A nanobody on the acid-flanked helical face of an Oceanospirillaceae histidine kinase

The target is a histidine kinase from Oceanospirillaceae, and the sequence used here may be only one domain of it. The site is a helical surface that asks for two kinds of chemistry at once. Greasy side chains run along it and need to be covered by something equally greasy, while several acids sit among and beside them and keep their charge. A binder has to bury the first group without mishandling the second. The starting binder is a nanobody, which reaches the site with its three variable loops, CDR1, CDR2 and CDR3. Whether a change helps or hurts binding is, like every structure described here, a computed prediction that no experiment has confirmed.

Both chains are numbered sequentially from their first residue, so the nanobody numbers do not follow an antibody scheme.

Target sequence: MSQLAAHFDQEALSMLQEVMDDEFPELVDVYLRDSDQRLPLLHQAIAAESADDIRELAHSFKGASSNVSAHVLAELCFGLEKAGRDNELANVQEQLSDIEREYHQVKSLLQGMING

Starting nanobody sequence: EVQLVESGGGLVQAGGSLRLSCAASGSIFSFIAERWYRQAPGKQRELVASILLQRETKYVDSVKGRFTISRDNAENTLYLQMNSLKPEDTAVYYCWDFTQGPGPKEYWGQGTQVTVSS

Predicted complex (target, then binder):
Amino acid sequence: MSQLAAHFDQEALSMLQEVMDDEFPELVDVYLRDSDQRLPLLHQAIAAESADDIRELAHSFKGASSNVSAHVLAELCFGLEKAGRDNELANVQEQLSDIEREYHQVKSLLQGMING
Amino acid sequence: EVQLVESGGGLVQAGGSLRLSCAASGSIFSFIAERWYRQAPGKQRELVASILLQRETKYVDSVKGRFTISRDNAENTLYLQMNSLKPEDTAVYYCWDFTQGPGPKEYWGQGTQVTVSS
């Protein structure tokens, strides 16, 4: 299994690259800048035990990750969104740790695609 | 089913202005990228303007400072404001939208004619 296949929907990513053409690096830059800002806000929402903020931030992160074909990260974000929606906050720190690990892999791979 | 319908084209004298609209109908979803293309008779279709993630805009050099792409999310409509029009802007203008959900898909409008007389 390729490194990309472990984290992305490769068919969707390939079409995204083709369609976006020379705009693909800009799409990646916007996604990474926005997502780097989402992580501290999620930590803050979890510390505040704000289920509504967790849901909204996770929903936004899920949508953004889907836009760059990062389906694994999007599924993790959906799990956190659901936790916030259902006000089931017992495991949200663990869920955020999983999201951070996956995001760092996604970020590294996307950066490699635009710098290669 | 998403459908894109362009409007706002017409005949205008050089130096004039037009605003093109591209209304999207059907299922509601987020577009990753939206573009205006144009095709003059006997020429290949060319990119005119794009908007990325509903905020980052780009333009081909020949229209910079004269054309503005924008979006109204409440009306689900993409716009192209065209000022200081020149005869070389004469073309059929097409809107284009791209989404990843549900799955990757491109959408094209039918085109609207813009004719700029000298």

On the target, the greasy strip includes A12, M15, L16, V19, M20, L27, V30 and Y31. The acids are E23, E26 and D34, and N67 adds a polar patch on a neighboring helix. In the starting model, the nanobody's F98 and P104 in CDR3 cover the M15 end, I32 in CDR1 and L52 and L53 in CDR2 gather around L27, and R35, R55 and K58 pair with E23, D34 and E26 respectively. Each variant below carries one substitution and is compared with the working design, meaning the best design up to that point.

The first variant changes CDR2 of the nanobody, E56->S. Adding it to the binder should make binding tighter. In the starting model, E56 rests against target V30 but also sits close to target E26, an acid near an acid. S56 is modelled making a hydrogen bond to E26 instead. The likely reason is the removal of a like-charge clash. E56->S is carried forward.

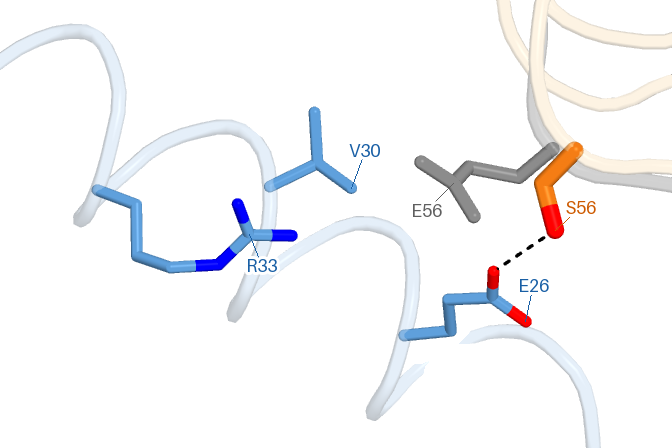
E56->S in the nanobody, with the old side chain in gray, the new one in orange, and target residues E26, V30 and R33 in blue. Dashes in these pictures mark polar contacts in a single prediction; the description keeps to bonds found in a majority of the models.

Next is L52->N, also in CDR2. This variant's binding is predicted to underperform the working design by a wide margin. L52 lies against target E26 and L27, while N52 has only loose contact with E23 and E26. The neighbors shift too: L53 loses L27 and V30, and R55 loses its salt bridge with D34, although K58 picks up one with D22. A polar side chain probably cannot replace the greasy cover over L27. The working design keeps L52.

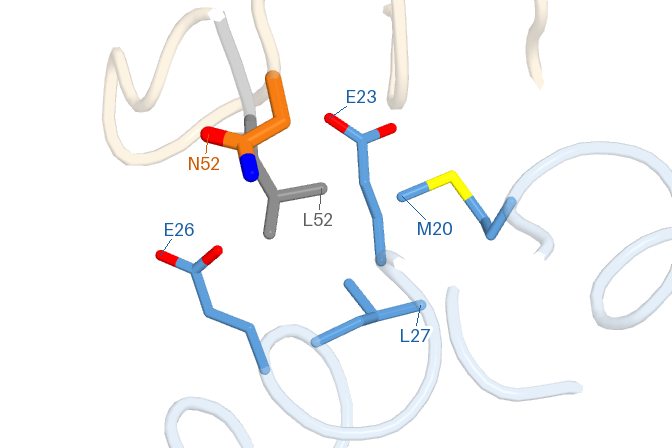
L52->N in the nanobody, with target residues M20, E23, E26 and L27.

The third variant is R55->L, further along CDR2. Our model suggests that it enhances recognition of the target. R55 holds a salt bridge with target D34; L55 gives that up and lies against V30 and D34 instead. Elsewhere, S30 gains a hydrogen bond to N67 and L53 reaches Y31, while R35 loses its hydrogen bond to the backbone of V19. One inference is that greasy contact with V30 is worth more here than the charge pair. R55->L joins the working design.

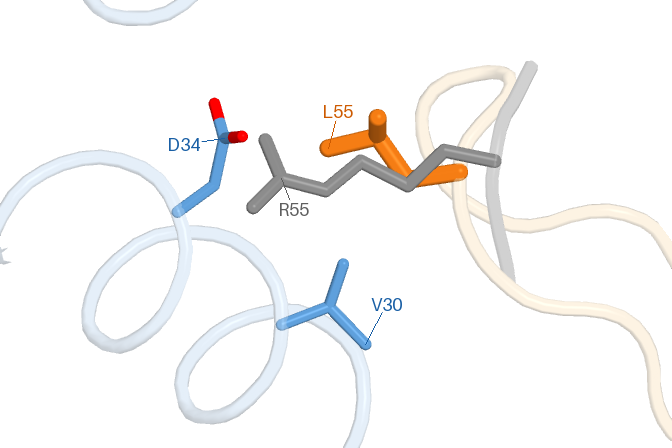
R55->L in the nanobody, with the old binder laid onto the new model and target residues V30 and D34.

L53->F enlarges a greasy CDR2 side chain. The variant is predicted to engage the target far less strongly than the working design does. In the working design, L53 touches target L27, V30, Y31 and N67. F53 keeps all of these but Y31, yet L55 loses V30 and D34, and S30 loses its hydrogen bond to N67. The larger aromatic ring may crowd its neighbors. L53 stays.

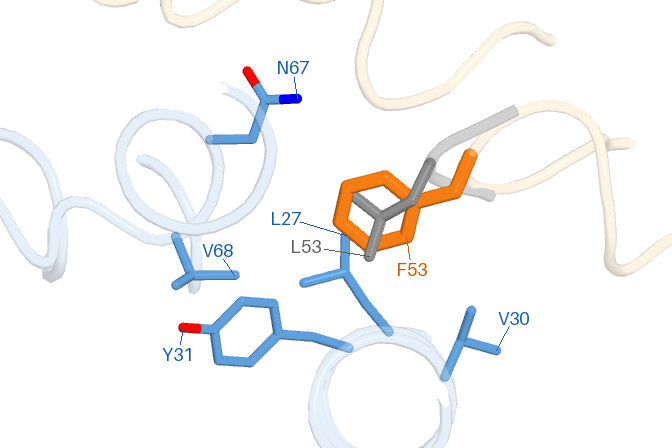
L53->F in the nanobody, with target residues L27, V30, Y31, N67 and V68.

L52->D returns to the position where asparagine was tried. Swapped into the working design, the change is predicted to impair binding badly. The leucine lies against target E26 and L27. With aspartate there, the model does not settle on a placement it can trust, so there are no new contacts to interpret. The chemistry offers a plausible cause, since an acid now replaces a greasy residue right beside E26. L52 is retained.

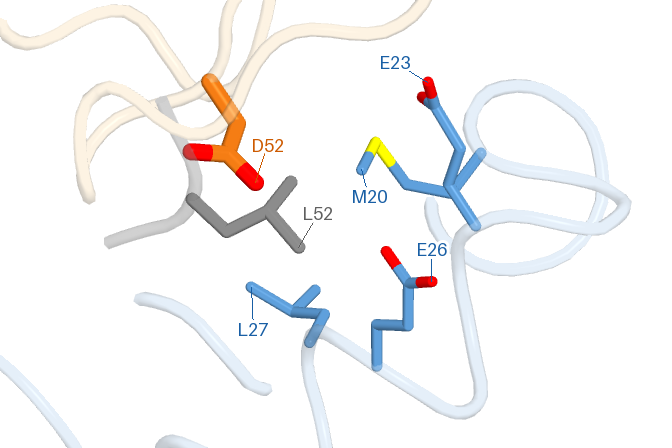
L52->D in the nanobody, with target residues M20, E23, E26 and L27.

In CDR1, R35->V removes a positive charge. It is a predicted loss for binding, plain rather than severe. R35 makes a salt bridge with target E23 and a hydrogen bond to the backbone of M20. V35 makes no lasting contact with the target. K58 takes up a salt bridge with E23, but S50 loses its hydrogen bond to the same acid. Valine has no charge to offer E23, which probably accounts for the loss. The working design keeps R35.

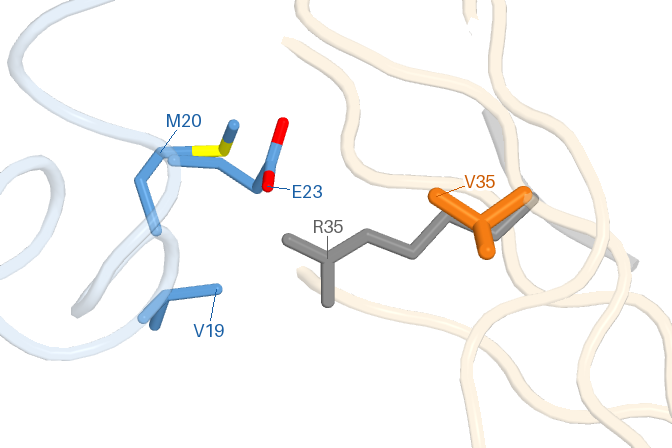
R35->V in the nanobody, with target residues V19, M20 and E23.

F98->W swaps one aromatic residue for a larger one in CDR3. Adding it to the binder should make binding much weaker. F98 sits against target M15, L16 and V19, and W98 holds all three while also reaching M20. The losses appear in CDR1, where I32 drops L16 and L27, and R35 drops its hydrogen bond to the backbone of M20. The extra bulk may be pushing the other loops out of place. F98 stays.

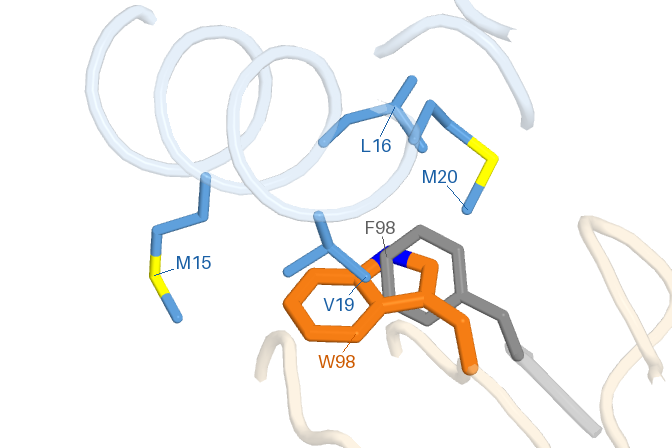
F98->W in the nanobody, with target residues M15, L16, V19 and M20.

L53->M brings a more flexible greasy side chain to CDR2. This variant's binding is predicted to underperform the working design, though not by the widest margin. M53 keeps the contacts L53 had with target L27, Y31 and N67, and trades V30 for A64. The lost contact with V30 may matter, but the difference is small and does not fully explain the result. L53 remains.

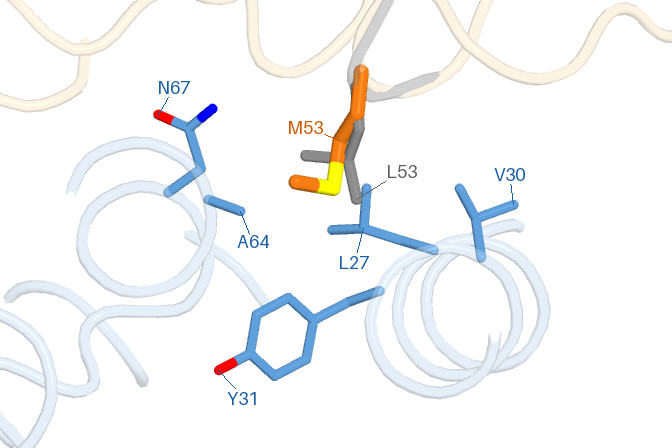
L53->M in the nanobody, with target residues L27, V30, Y31, A64 and N67.

L53->I keeps the size and greasiness of leucine and changes only where the side chain branches. Our model suggests that it strongly hinders recognition of the target. I53 is left with a marginal contact to L27, whereas L53 also reaches V30, Y31 and N67. I32 loses L16, L55 loses D34, and S30 loses its hydrogen bond to N67. Shape seems to count here as well as greasiness. The working design is unchanged.

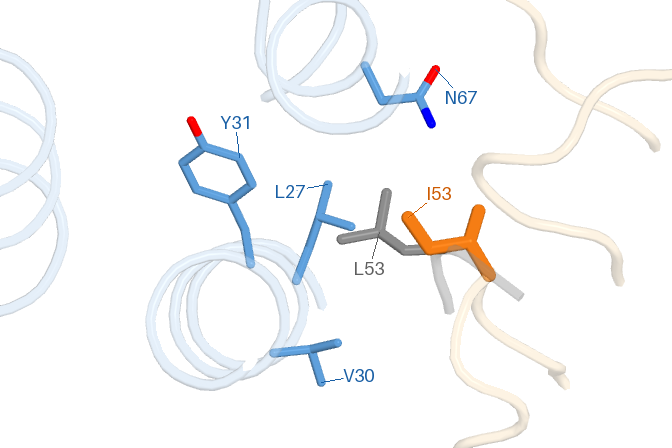
L53->I in the nanobody, with target residues L27, V30, Y31 and N67.

K58->R exchanges one positive residue for another in CDR2. The variant is predicted to engage the target more strongly than the working design does. K58 lies against target E26 and forms a salt bridge with it. R58 keeps both and adds a salt bridge with E23. Serving two acids from one position is the probable advantage. K58->R is carried forward.

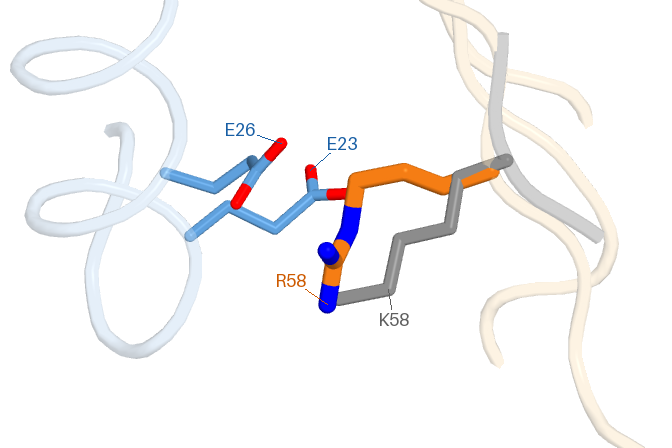
K58->R in the nanobody, with target residues E23 and E26.

R35->L puts a larger greasy residue where valine was tried in CDR1. Swapped into the working design, it is predicted to impair binding severely. Like valine, L35 makes no lasting contact with the target, so the salt bridge with E23 and the hydrogen bond to the backbone of M20 both go. I32 also loses L16 and L27, and S50 loses E23, while W96 gains M20. The missing charge again looks like the main cause. R35 stays.

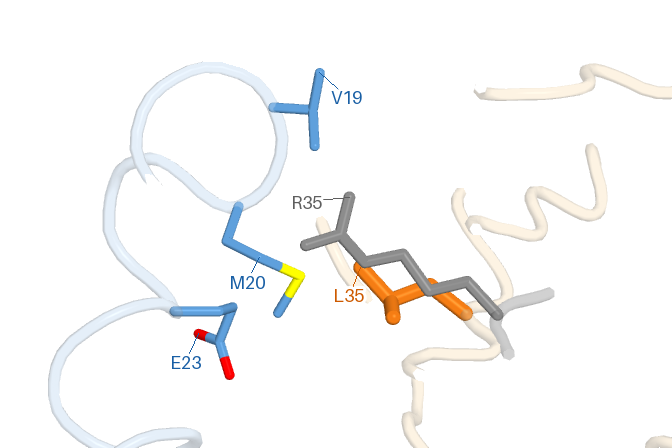
R35->L in the nanobody, with target residues V19, M20 and E23.

A33->S adds a single hydroxyl group in CDR1. It is a predicted loss for binding, and a large one. S33 still rests against target M20, as A33 does. There are even new hydrogen bonds, from S56 to E26 and from Q100 to S69, but R35 loses its own to the backbone of M20. A polar group against a greasy methionine may be unwelcome, though the contacts alone hardly account for so large a drop. A33 is kept.

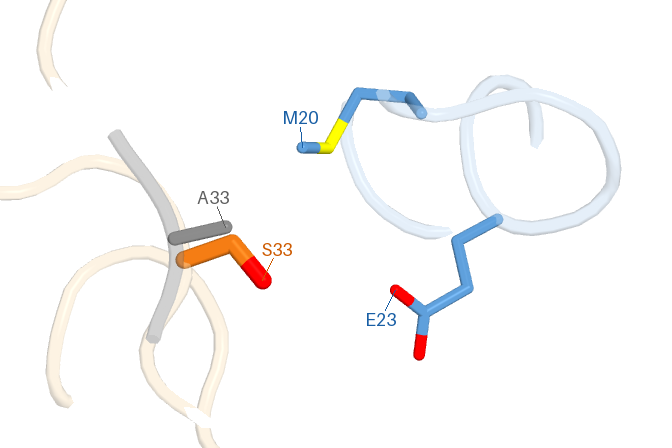
A33->S in the nanobody, with target residues M20 and E23.

R35->V is tried again, now with R58 in the working design instead of K58. Adding it to the binder should make binding much weaker. V35 once more finds no lasting contact, and the links to target E23 and the backbone of M20 disappear. I32 also loses L27, and E106 loses V19. R58 already pairs with E23 in the working design, so it apparently cannot stand in for R35. The arginine stays.

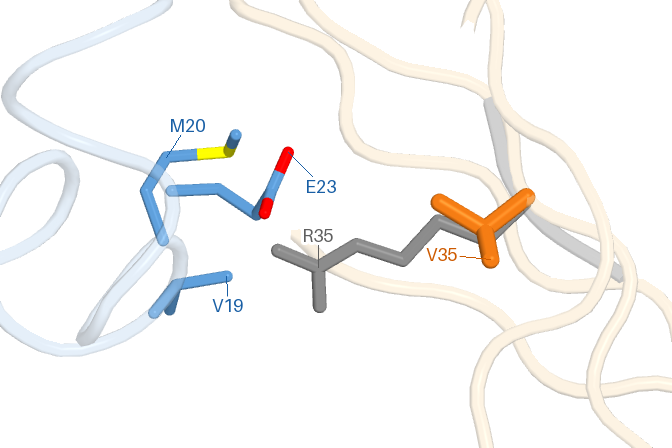
R35->V in the nanobody carrying R58, with target residues V19, M20 and E23.

I32->Y introduces a large, partly polar ring in CDR1. This variant's binding is predicted to fall far short of the working design. I32 touches target L16, L27 and N67. Y32 keeps L16 and N67 and adds a hydrogen bond to the backbone of N67, but it loses L27. S30 loses its hydrogen bond to N67, and L55 loses D34. The tyrosine is probably too big or too polar to cover L27 as isoleucine does. I32 remains.

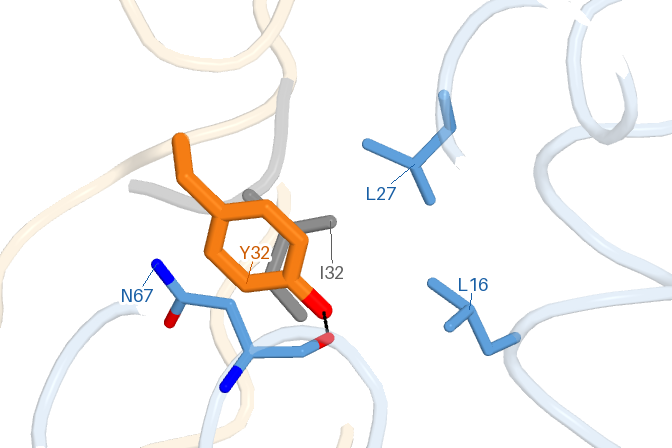
I32->Y in the nanobody, with target residues L16, L27 and N67.

L53->Q tests a polar side chain at the CDR2 position already given phenylalanine, methionine and isoleucine. Our model suggests that it strongly hinders recognition of the target. Q53 retains only L27 from the leucine's set of L27, V30, Y31 and N67. S56 gains a hydrogen bond to E26, but S30 loses N67 and I32 loses L16. An uncharged polar group is a likely mismatch for this greasy stretch. L53 stays.

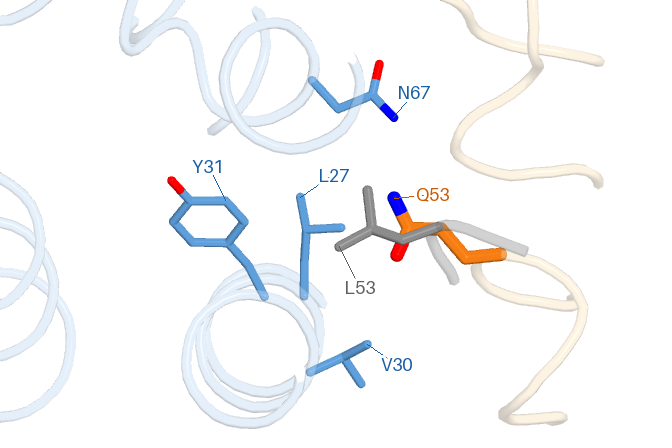
L53->Q in the nanobody, with target residues L27, V30, Y31 and N67.

E106->I replaces an acid with a greasy residue in CDR3. The variant is predicted to engage the target about as strongly as the working design does. Both side chains lie against target V19, and F98 gains a contact with M20. Position 106 seems to need little beyond that shared contact. With no clear advantage, the substitution is not adopted.

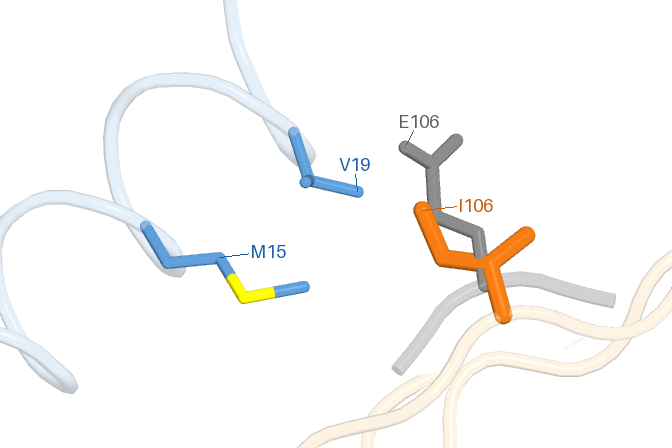
E106->I in the nanobody, with target residues M15 and V19.

E34->T alters a CDR1 residue that has no lasting contact with the target. Swapped into the working design, the change is predicted to impair binding greatly. T34 does not touch the target either. The differences lie nearby: I32 loses L16 and L27, and L52 loses L27. E34 may help hold the loops in place, but the contacts do not show how. E34 is kept.

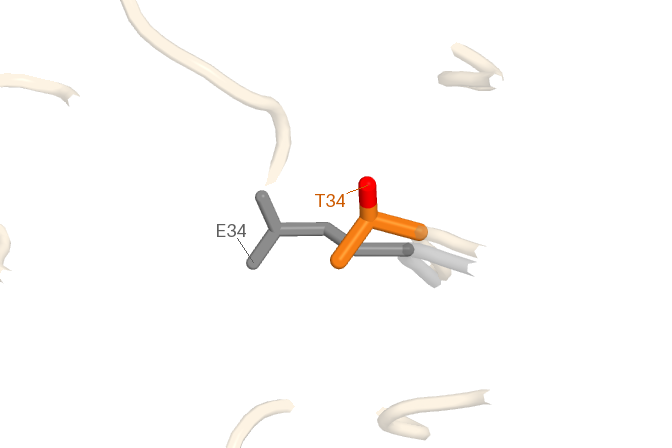
E34->T in the nanobody, where no target residue is close enough to be drawn.

F98->N puts a small polar residue in place of the CDR3 aromatic. It is a predicted loss for binding, again a large one. F98 covers target M15, L16 and V19, while N98 keeps only V19. Asparagine is probably too small and too polar to cover the other two. F98 stays.

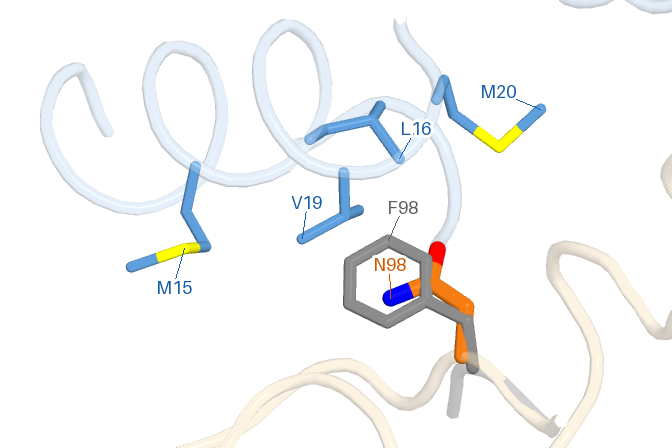
F98->N in the nanobody, with target residues M15, L16, V19 and M20.

The best design overall is therefore the starting nanobody with E56->S, R55->L and K58->R, all in CDR2. It is predicted to bind far better than the start, and its interface is modelled with confidence.

Final nanobody sequence: EVQLVESGGGLVQAGGSLRLSCAASGSIFSFIAERWYRQAPGKQRELVASILLQLSTRYVDSVKGRFTISRDNAENTLYLQMNSLKPEDTAVYYCWDFTQGPGPKEYWGQGTQVTVSS

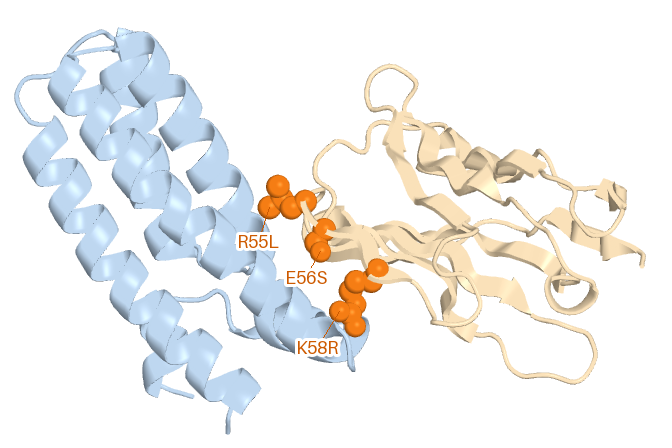
The whole final complex, with the target in pale blue, the nanobody in pale orange, and the side chains that differ from the start as orange spheres.

For this target, the predictions favor a greasy core with well-placed positive charge beside it. Positions 52 and 53 should stay leucine: polar or acidic replacements at 52 fare badly, and at 53 neither a similar greasy residue, a larger ring nor a polar one matches leucine over L27, V30 and Y31. Position 32 favors isoleucine over tyrosine, and position 98 wants phenylalanine, since tryptophan and asparagine both fall well short. Position 33 favors a small, nonpolar alanine against M20.

The acids need selective treatment. Arginine at 35 answers E23, and neither greasy replacement makes up for it. Arginine at 58 improves on lysine by pairing with both E23 and E26. Yet at 55, leucine beside V30 is preferred to an arginine paired with D34, so an acid on the target does not always call for a positive partner. What to avoid is a negative charge near E26, as the results at 52 and 56 both suggest. Position 106 tolerates either glutamate or isoleucine against V19, which leaves it open for other needs. Position 34 is best left as glutamate, though the reason remains unclear. S30, S50, W96 and P104 also touch the target in the final model, but no substitution has tested them, so their importance is still an open question.